Q: A phenylalanine on one of the target's helices has side chains from both binder helices gathered around it. The target is a bacterial Pleckstrin homology domain-containing protein from Flavobacterium, possibly just one domain of it, and the minibinder has 63 residues.

Target: MFAVFIAIVTMFYFSLQDNQIEINDNIVKIKGNYGINLKTSEIKSIELVNELPKISIKTNGFALQTIKKGKFKTKNGENVKLFINSIKQPIIYITTNNNEKIYYSSKEKSNEEIFDQLKNEMKK

Starting binder: SAMKAYIRELFADNLSMAQSMLKDALKEAKEEGDDSPAMKADIRMLRWAIKQFKEAIEELDNQ

Co-folded model of the target and the binder:
Amino acid sequence: MFAVFIAIVTMFYFSLQDNQIEINDNIVKIKGNYGINLKTSEIKSIELVNELPKISIKTNGFALQTIKKGKFKTKNGENVKLFINSIKQPIIYITTNNNEKIYYSSKEKSNEEIFDQLKNEMKK
Amino acid sequence: SAMKAYIRELFADNLSMAQSMLKDALKEAKEEGDDSPAMKADIRMLRWAIKQFKEAIEELDNQ
């Protein structure tokens, strides 16, 4: 009863928090809910894009208005991982050597500055 | 029911995520020597959240 209700509220609280990103030591870590770790050696490309692909369904994630986090399937049938914390453009688009497709947007930080940091880490 | 199973899975996923976040926060606090009130509050909040998810799963399992 109360336990289920409190857990739902707690789940919303953590799902709404921005995903902080750490970029150092050849590691890109997207922290927080649904977070992931990537080695720079696993990254194929990093791009800035102005829109998300059209989403068909949420497979394992959180979606409320503009906030989308976790695993989704696009209308083209592709699996994507989203860390979308705001409507801000541009969005950071990362592909891995395994063809994982990751879209990231920070609520609190400049996505252009984060992109520059990612590109600099890839050069090392 | 299907609804109950779905909600249980959501709580289990959130429990796993909170446990991972707590592990990372404890590691960061130790390695960086971060003894700040903000770090302590984050750790307390994560421990509380883990408790809530576990209690909710137990409640669902007892129905």
């Amino acid at each position: 009863m109360f336990a289920v209700f409190i857990a739902i509220v707690t789940m919303f609280y953590f799902s709404l928090q921005d995903n902080q990103i750490e970029i150092n030591d050849n590691i890109v870590k997207i922290k927080g809910n649904y977070g992931i770790n990537l080695k720079t050696s696993e990254i194929k490309s990093i791009e800035l894009v102005n829109e998300l692909p059209k989403i068909s369904i949420k497979t394992n994630g959180f979606a409320l208005q503009t906030i989308k986090k976790g695993k989704f399937k696009t209308k083209n049938g592709e699996n994507v991982k989203l860390f979308i914390n705001s409507i801000k453009q541009p969005i950071i688009y990362i592909t891995t050597n395994n063809n994982e497709k990751i879209y990231y947007s920070s609520k609190e930080k400049s996505n252009e500055e984060i992109f520059d940091q990612l590109k600099n880490e890839m050069k090392k | 029911s299907a609804m109950k199973a779905y909600i249980r899975e959501l709580f289990a996923d959130n429990l796993s995520m909170a446990q991972s976040m707590l592990k990372d926060a404890l590691k960061e606090a130790k390695e960086e020597g971060d003894d700040s009130p903000a770090m302590k509050a984050d750790i307390r909040m994560l421990r509380w959240a883990i408790k809530q998810f576990k209690e909710a799963i137990e409640e669902l399992d007892n129905q």

How do they meet?

A: Every structure and binding change here comes from computation, not from the lab. That phenylalanine is the target's Phe14, touched by the binder's Met21, Met45, Leu46 and Ala49. The binder's second helix runs along a largely nonpolar stretch of target, from Met1 to Phe14, while its first also reaches a loop carrying Asn33 and Tyr34 and the nearby Lys29 and Lys31. Each variant is compared with the template, the best design so far.

Q: Would L10I+F11L hurt how this binder sticks to the target?

A: No, it is predicted to help, and this becomes the template. In the first helix, Ile10 settles against the target's Met11, which leucine only grazed. Binder Leu11 gives up most of the phenylalanine's contact with target Val4, Ala7 and Ile8. The branched isoleucine may fit better, but neither mutation is isolated.

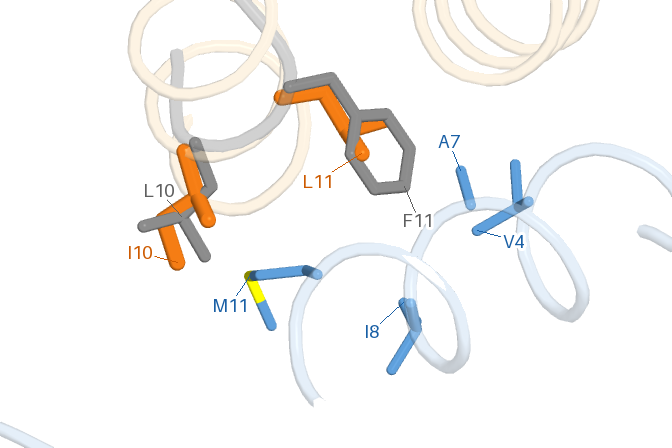
L10I+F11L near target Val4, Ala7, Ile8 and Met11, with old side chains gray, new ones orange and target residues blue. In every panel, a dashed line is a polar contact in that particular model; the text counts only contacts that most of the models share.

Q: Does the A49N variant retain less affinity than the template?

A: Yes, far less is predicted. Binder Ala49, in the second helix, rests against the target's Phe14, and with asparagine no reliable binding arrangement emerges. A larger, polar group seems hard to accommodate in these surroundings.

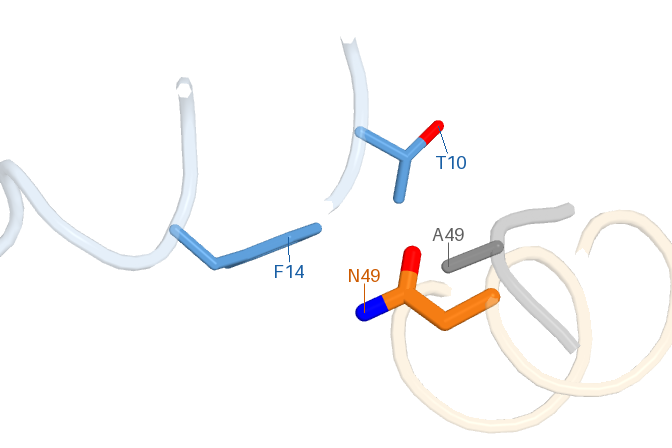
A49N beside target Thr10 and Phe14.

Q: Would A56L+E59Q be considered affinity-maturing?

A: No, it erodes predicted affinity, and the binder sits differently. Leu56 still touches the target's Val4, as alanine did. Binder Glu59 hydrogen-bonded to the backbone of target Met1, Ala3 and Val4, whereas Gln59 finds no lasting partner. A carboxylate suits the exposed backbone NH groups at the start of a helix, so its loss is a plausible cause.

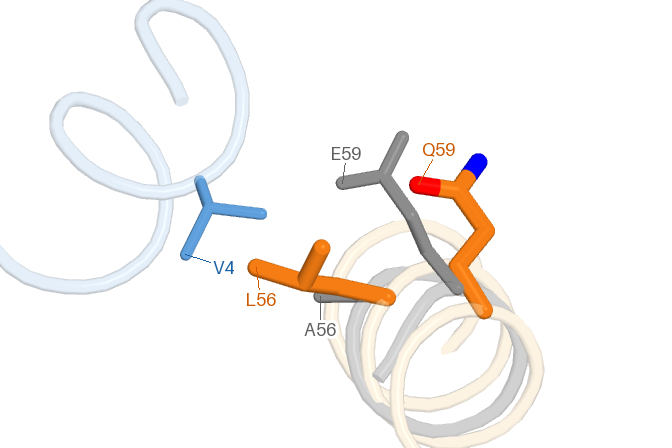
A56L+E59Q near target Val4, with the old binder laid onto the new pose.

Q: Would M17T+A56L hurt binding?

A: Yes, it is predicted to hurt badly. Binder Met17 reaches the target's Asn33 and Tyr34; the shorter threonine meets target Met11 instead, in a changed orientation. Leu56 stays on target Val4. Lost reach to the loop may matter, though A56L is common to both of these reoriented variants.

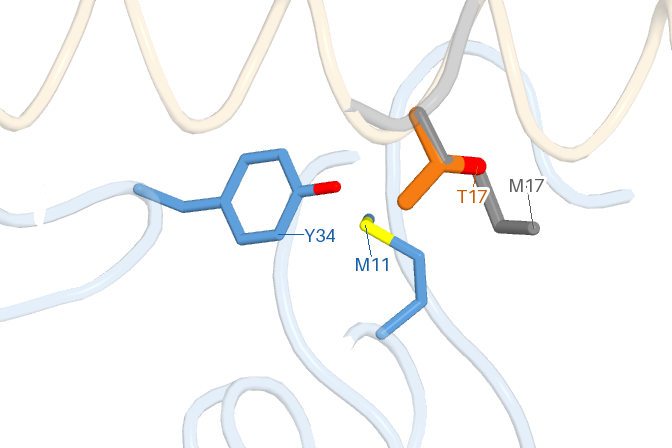
M17T with target Met11 and Tyr34, the old binder laid onto the new pose.

Q: Does N14F+M45V+A49N retain less affinity?

A: No, it is modelled to retain about the same, so the template stays. The binder's new Phe14 extends asparagine's contact with target Met11 to Ile8 and Phe12. Val45 keeps target Phe14 and adds Thr10, while Asn49 leaves that ring for Ala7 and Met11 and hydrogen-bonds to Thr10. The binder shifts: its Met17 trades the loop for target Phe62, and its Asp13 pairs with target Lys58. The accompanying mutations apparently offset the cost of A49N.

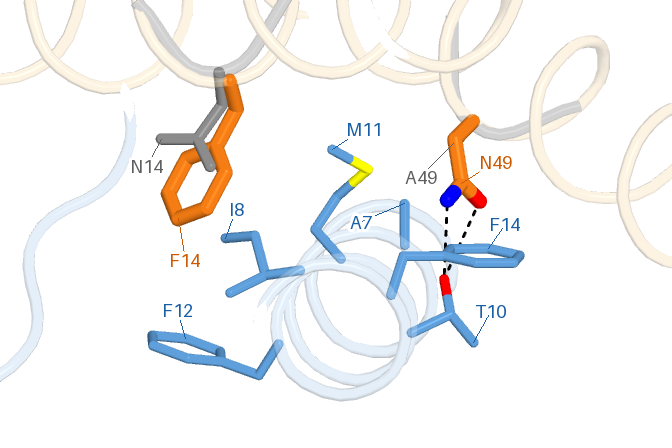
N14F and A49N among target Ala7, Ile8, Thr10, Met11, Phe12 and Phe14, with the old binder laid onto the new pose.

Q: Would D24R+F53L mature affinity?

A: No, predicted affinity falls sharply, and the binder's placement becomes uncertain. Binder Asp24 formed a salt bridge with the target's Lys29, which arginine would tend to repel. Binder Phe53 covered target Ala7, Thr10 and Met11, and leucine offers less surface. Either change could be responsible.

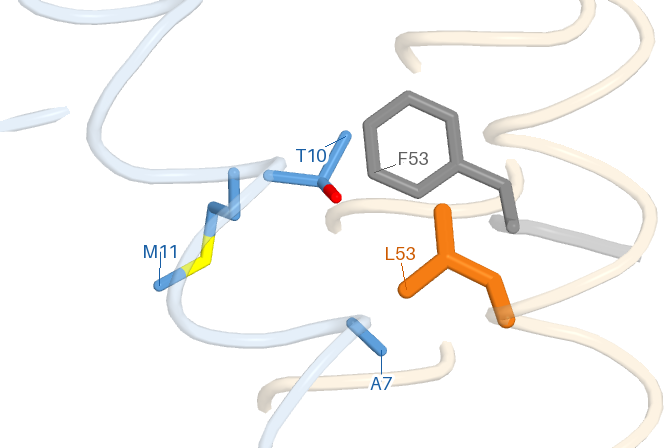
F53L beside target Ala7, Thr10 and Met11.

Q: Would M21L hurt how the binder sticks?

A: No, it likely has no real effect on predicted binding, and it is not kept. Leucine in this first-helix position holds on to the target's Gly32 but loses methionine's contact with target Phe14, which therefore looks dispensable.

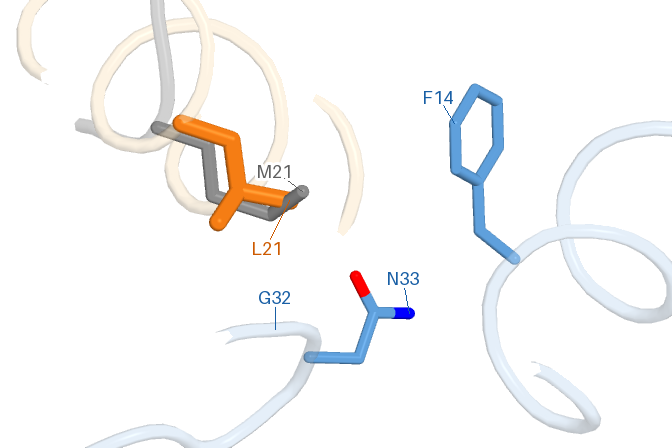
M21L near target Phe14, Gly32 and Asn33.

Q: Does M17R+E28L+F53V retain less affinity?

A: Yes, much less is expected, with no dependable pose. Arginine puts a charge where binder Met17 lay against the target's loop, Leu28 cannot make glutamate's salt bridge to target Lys31, and Val53 is much smaller than the ring it replaces. Their separate costs are unknown.

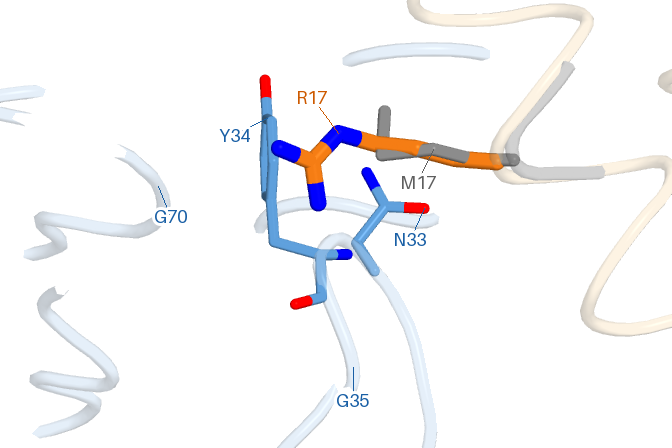
M17R near target Asn33, Tyr34, Gly35 and Gly70, with the variant laid onto the earlier pose.

Q: Would F53Y count as affinity-maturing?

A: Yes, it improves predicted affinity and joins the template. Binder Tyr53 preserves the ring's packing on the target's Ala7, Thr10 and Met11 and adds a hydrogen bond to the backbone of Met11. The hydroxyl is the only chemical difference, so that bond is a reasonable explanation.

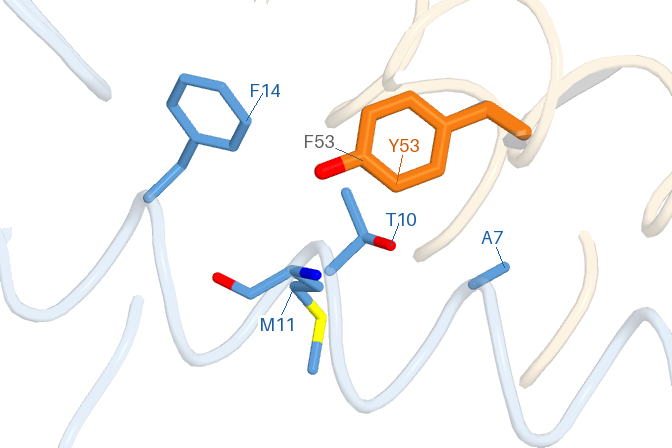
F53Y against target Ala7, Thr10, Met11 and Phe14.

Q: Would Q52Y+E55D hurt binding?

A: Yes, severely, by prediction, leaving no convincing complex. In the binder's second helix, Gln52 lay against target Ile6 and Glu55 only brushed target Ala3. A rigid ring may crowd the first spot, and aspartate is less favorable in a helix than glutamate.

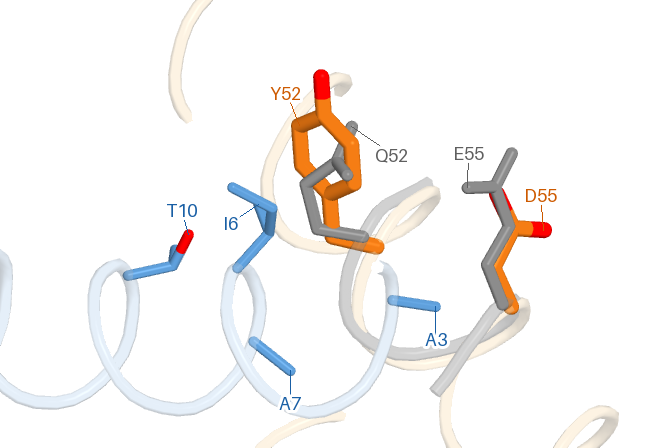
Q52Y+E55D near target Ala3, Ile6, Ala7 and Thr10.

Q: Does E28W+L46A+Q63I retain less affinity?

A: Yes, the computed loss is large. Trp28 trades the salt bridge with target Lys31 for packing on Ile27, Asn37, Leu38 and Lys39. Ala46 loses leucine's contact with target Phe14, and Ile63 scarcely reaches target Met1, which glutamine touched. The binder shifts and gains salt bridges elsewhere, but its Trp48 leaves target Ile6 and its Ala49 leaves target Phe14. New contacts at the edge seem a poor exchange for central ones.

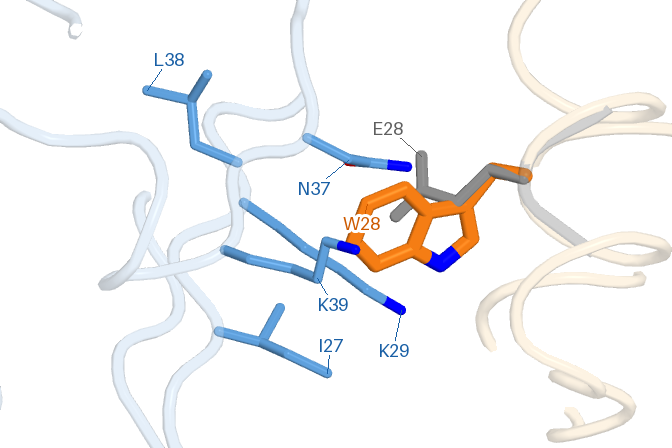
E28W among target Ile27, Lys29, Asn37, Leu38 and Lys39, with the old binder laid onto the new pose.

Q: Would E59G be affinity-maturing?

A: No, it greatly erodes predicted affinity. Glycine loses binder Glu59's hydrogen bonds to the backbone of target Met1, Ala3 and Val4, along with its packing on Met1 and Ala3. This single mutation suggests the glutamate is an anchor, although glycine may also loosen the binder's helix.

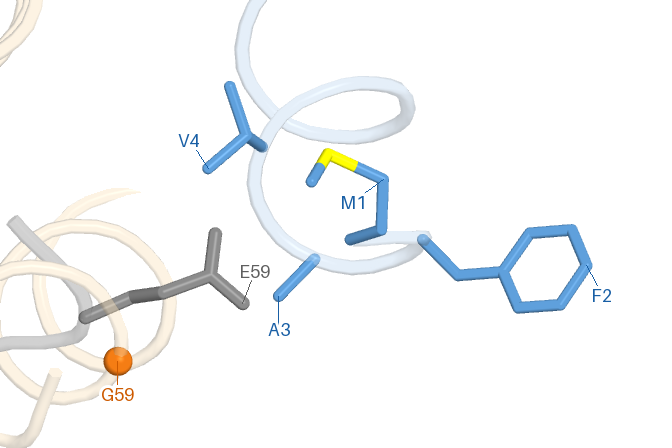
E59G beside target Met1, Phe2, Ala3 and Val4.

Q: Would Y53L+E55K hurt how it sticks?

A: Yes, it is predicted to hurt a great deal, and no trustworthy pose remains. Leu53 removes the ring and hydroxyl that engaged the target's helix, while Lys55 reverses a charge that hardly met target Ala3. Losing the ring is the likelier cause, though it is not isolated.

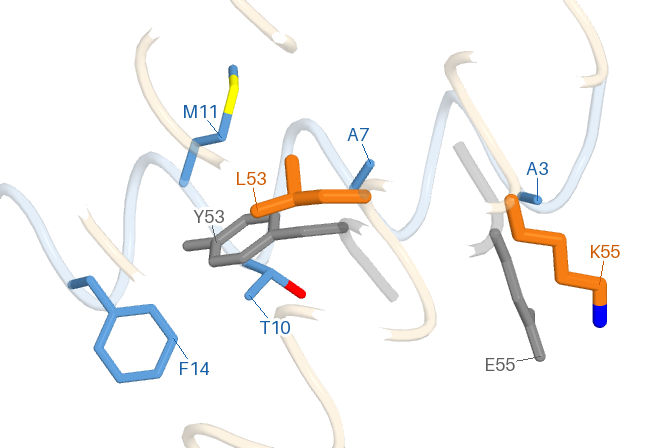
Y53L+E55K near target Ala3, Ala7, Thr10, Met11 and Phe14.

Q: Does I10V+A49K+L60R retain less affinity?

A: Yes, far less in the prediction, which cannot place the binder with confidence. Valine shortens the side chain touching target Met11, and lysine and arginine bring long, charged groups to where binder Ala49 and Leu60 met target Phe14 and Val4. Burying charge on nonpolar surface is probably costly.

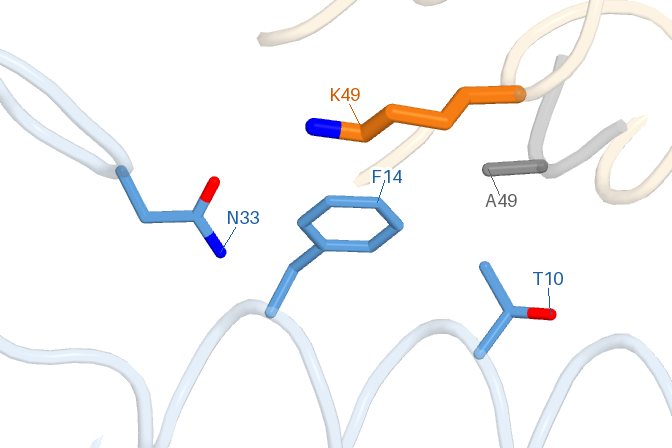
A49K near target Thr10, Phe14 and Asn33.

Q: Would A49L mature affinity?

A: No, modelled affinity drops steeply, again without a settled pose. Leucine is nonpolar like the target's Phe14, yet it cannot stand in for binder Ala49. That points to limited room here, beyond any question of polarity.

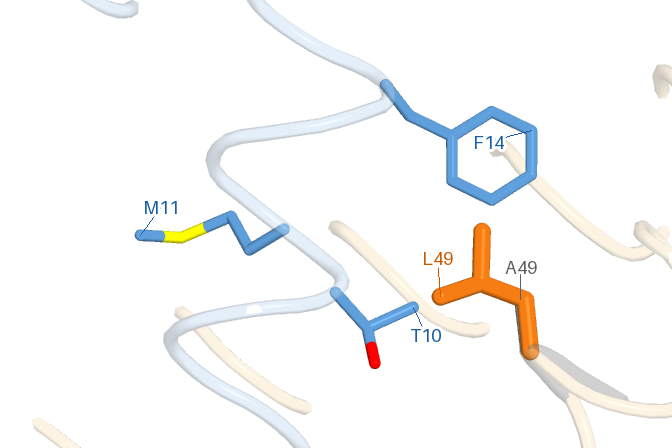
A49L near target Thr10, Met11 and Phe14, with the variant laid onto the earlier pose.

Q: Would E28N hurt binding?

A: No, little change is predicted, and the template keeps Glu28. Asparagine only skims the target's Lys29. It gives up the salt bridge to target Lys31 but also removes a negative charge near target Glu22, and the two effects may cancel.

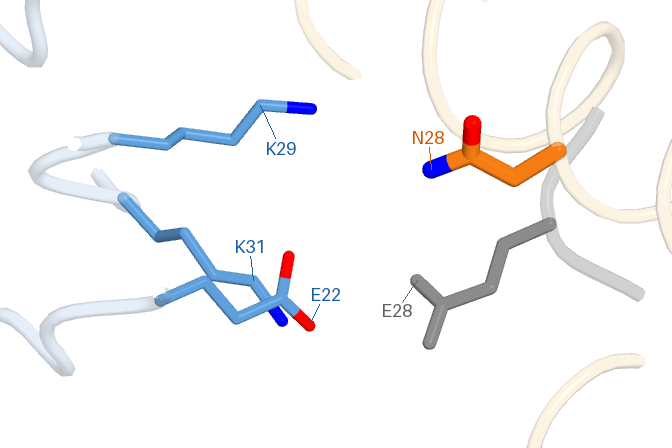
E28N near target Glu22, Lys29 and Lys31.

Q: Does N14F+M21L+A49N retain less affinity?

A: No, it is predicted to hold more and becomes the template. Binder Phe14 takes over from asparagine on target Met11, Leu21 loosens its contact with target Gly32, and Asn49 adds target Thr10 to alanine's contact with target Phe14. Elsewhere, binder Leu11 reaches target Met11, and binder Glu28 and Asp42 form salt bridges with target Lys29 and Lys31, though binder Trp48 loses target Ile6. Both variants that tolerate A49N include N14F, so the added ring may help seat the binder in a way that accommodates asparagine. No single mutation can take the credit.

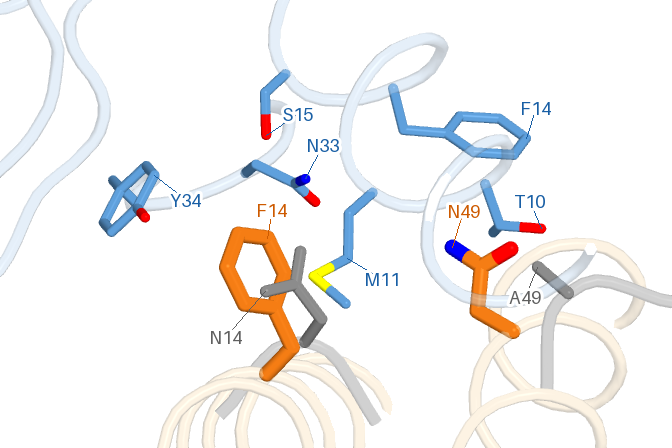
N14F and A49N among target Thr10, Met11, Phe14, Ser15, Asn33 and Tyr34.

Q: Would Q52W+A56I+E59V be affinity-maturing?

A: No, predicted affinity suffers heavily, and the arrangement is no longer reliable. Trp52 and Ile56 add bulk facing the target's Ile6 and Val4, and Val59 cannot make glutamate's hydrogen bonds to the target backbone. Crowding and the lost anchor could both contribute.

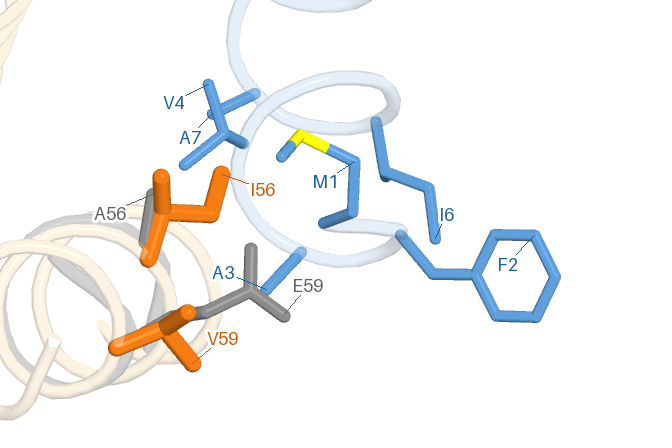
A56I and E59V near target Met1, Phe2, Ala3, Val4, Ile6 and Ala7, with the variant laid onto the earlier pose.

Q: Would F14N+S20N+W48F hurt binding?

A: Yes, a large loss is predicted. Binder Asn14 still touches target Met11, position 20 has no stable contact before or after, and Phe48 only grazes target Thr10, where tryptophan packed. Binder Leu11 also loses target Met11, and binder Tyr53 loses target Thr10. This fits the idea that Asn49 needs the binder's Phe14, but the smaller ring at 48 could matter too.

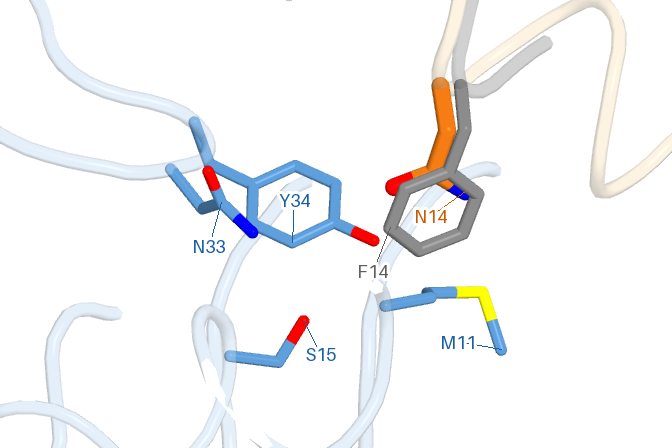
F14N near target Met11, Ser15, Asn33 and Tyr34.

Q: Which design comes out best?

A: The one carrying L10I+F11L+N14F+M21L+A49N+F53Y. It is predicted to bind far better than the starting binder, with a confidently modelled interface.

Final binder: SAMKAYIREILADFLSMAQSLLKDALKEAKEEGDDSPAMKADIRMLRWNIKQYKEAIEELDNQ

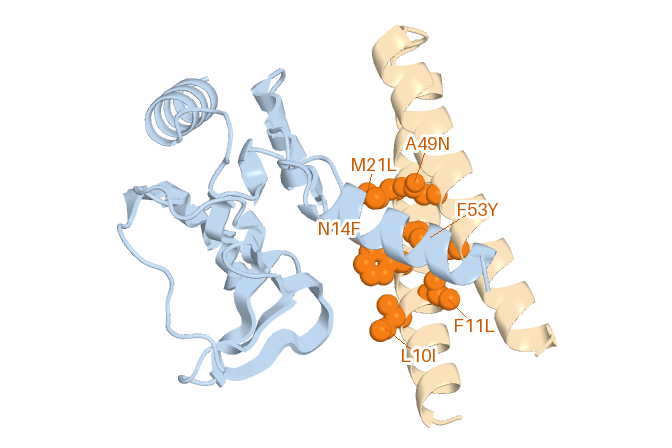
The whole final complex, with the target pale blue, the binder pale orange and side chains that differ from the start as orange spheres.

Q: What does this target want from a binder?

A: The predictions favor close, mostly nonpolar packing along its Val4 to Phe14 stretch. Binder Ile10, Leu11 and Phe14 gather on target Met11, and an aromatic ring at binder 53 covers Ala7, Thr10 and Met11. Tyrosine is preferred there, although its extra hydrogen bond is not evident in the final model. Binder Met45 and Trp48 continue the packing, Ala56 and Leu60 meet target Val4, and Met17 reaches the target's loop.

The best-supported polar feature is binder Glu59, bonded to the backbone at the target's N-terminus. Acidic residues at binder 28 and 42 complement the target's lysines, though 28 tolerates asparagine, as 21 tolerates leucine. Binder 49 favors alanine, or asparagine in combinations that include N14F.

The predictions argue against replacing Glu59 or putting leucine at 49. Less certainly, since these mutations come in groups, they disfavor losing the ring at 53, adding bulk at 52 or 56, and placing positive charges against the target's nonpolar face.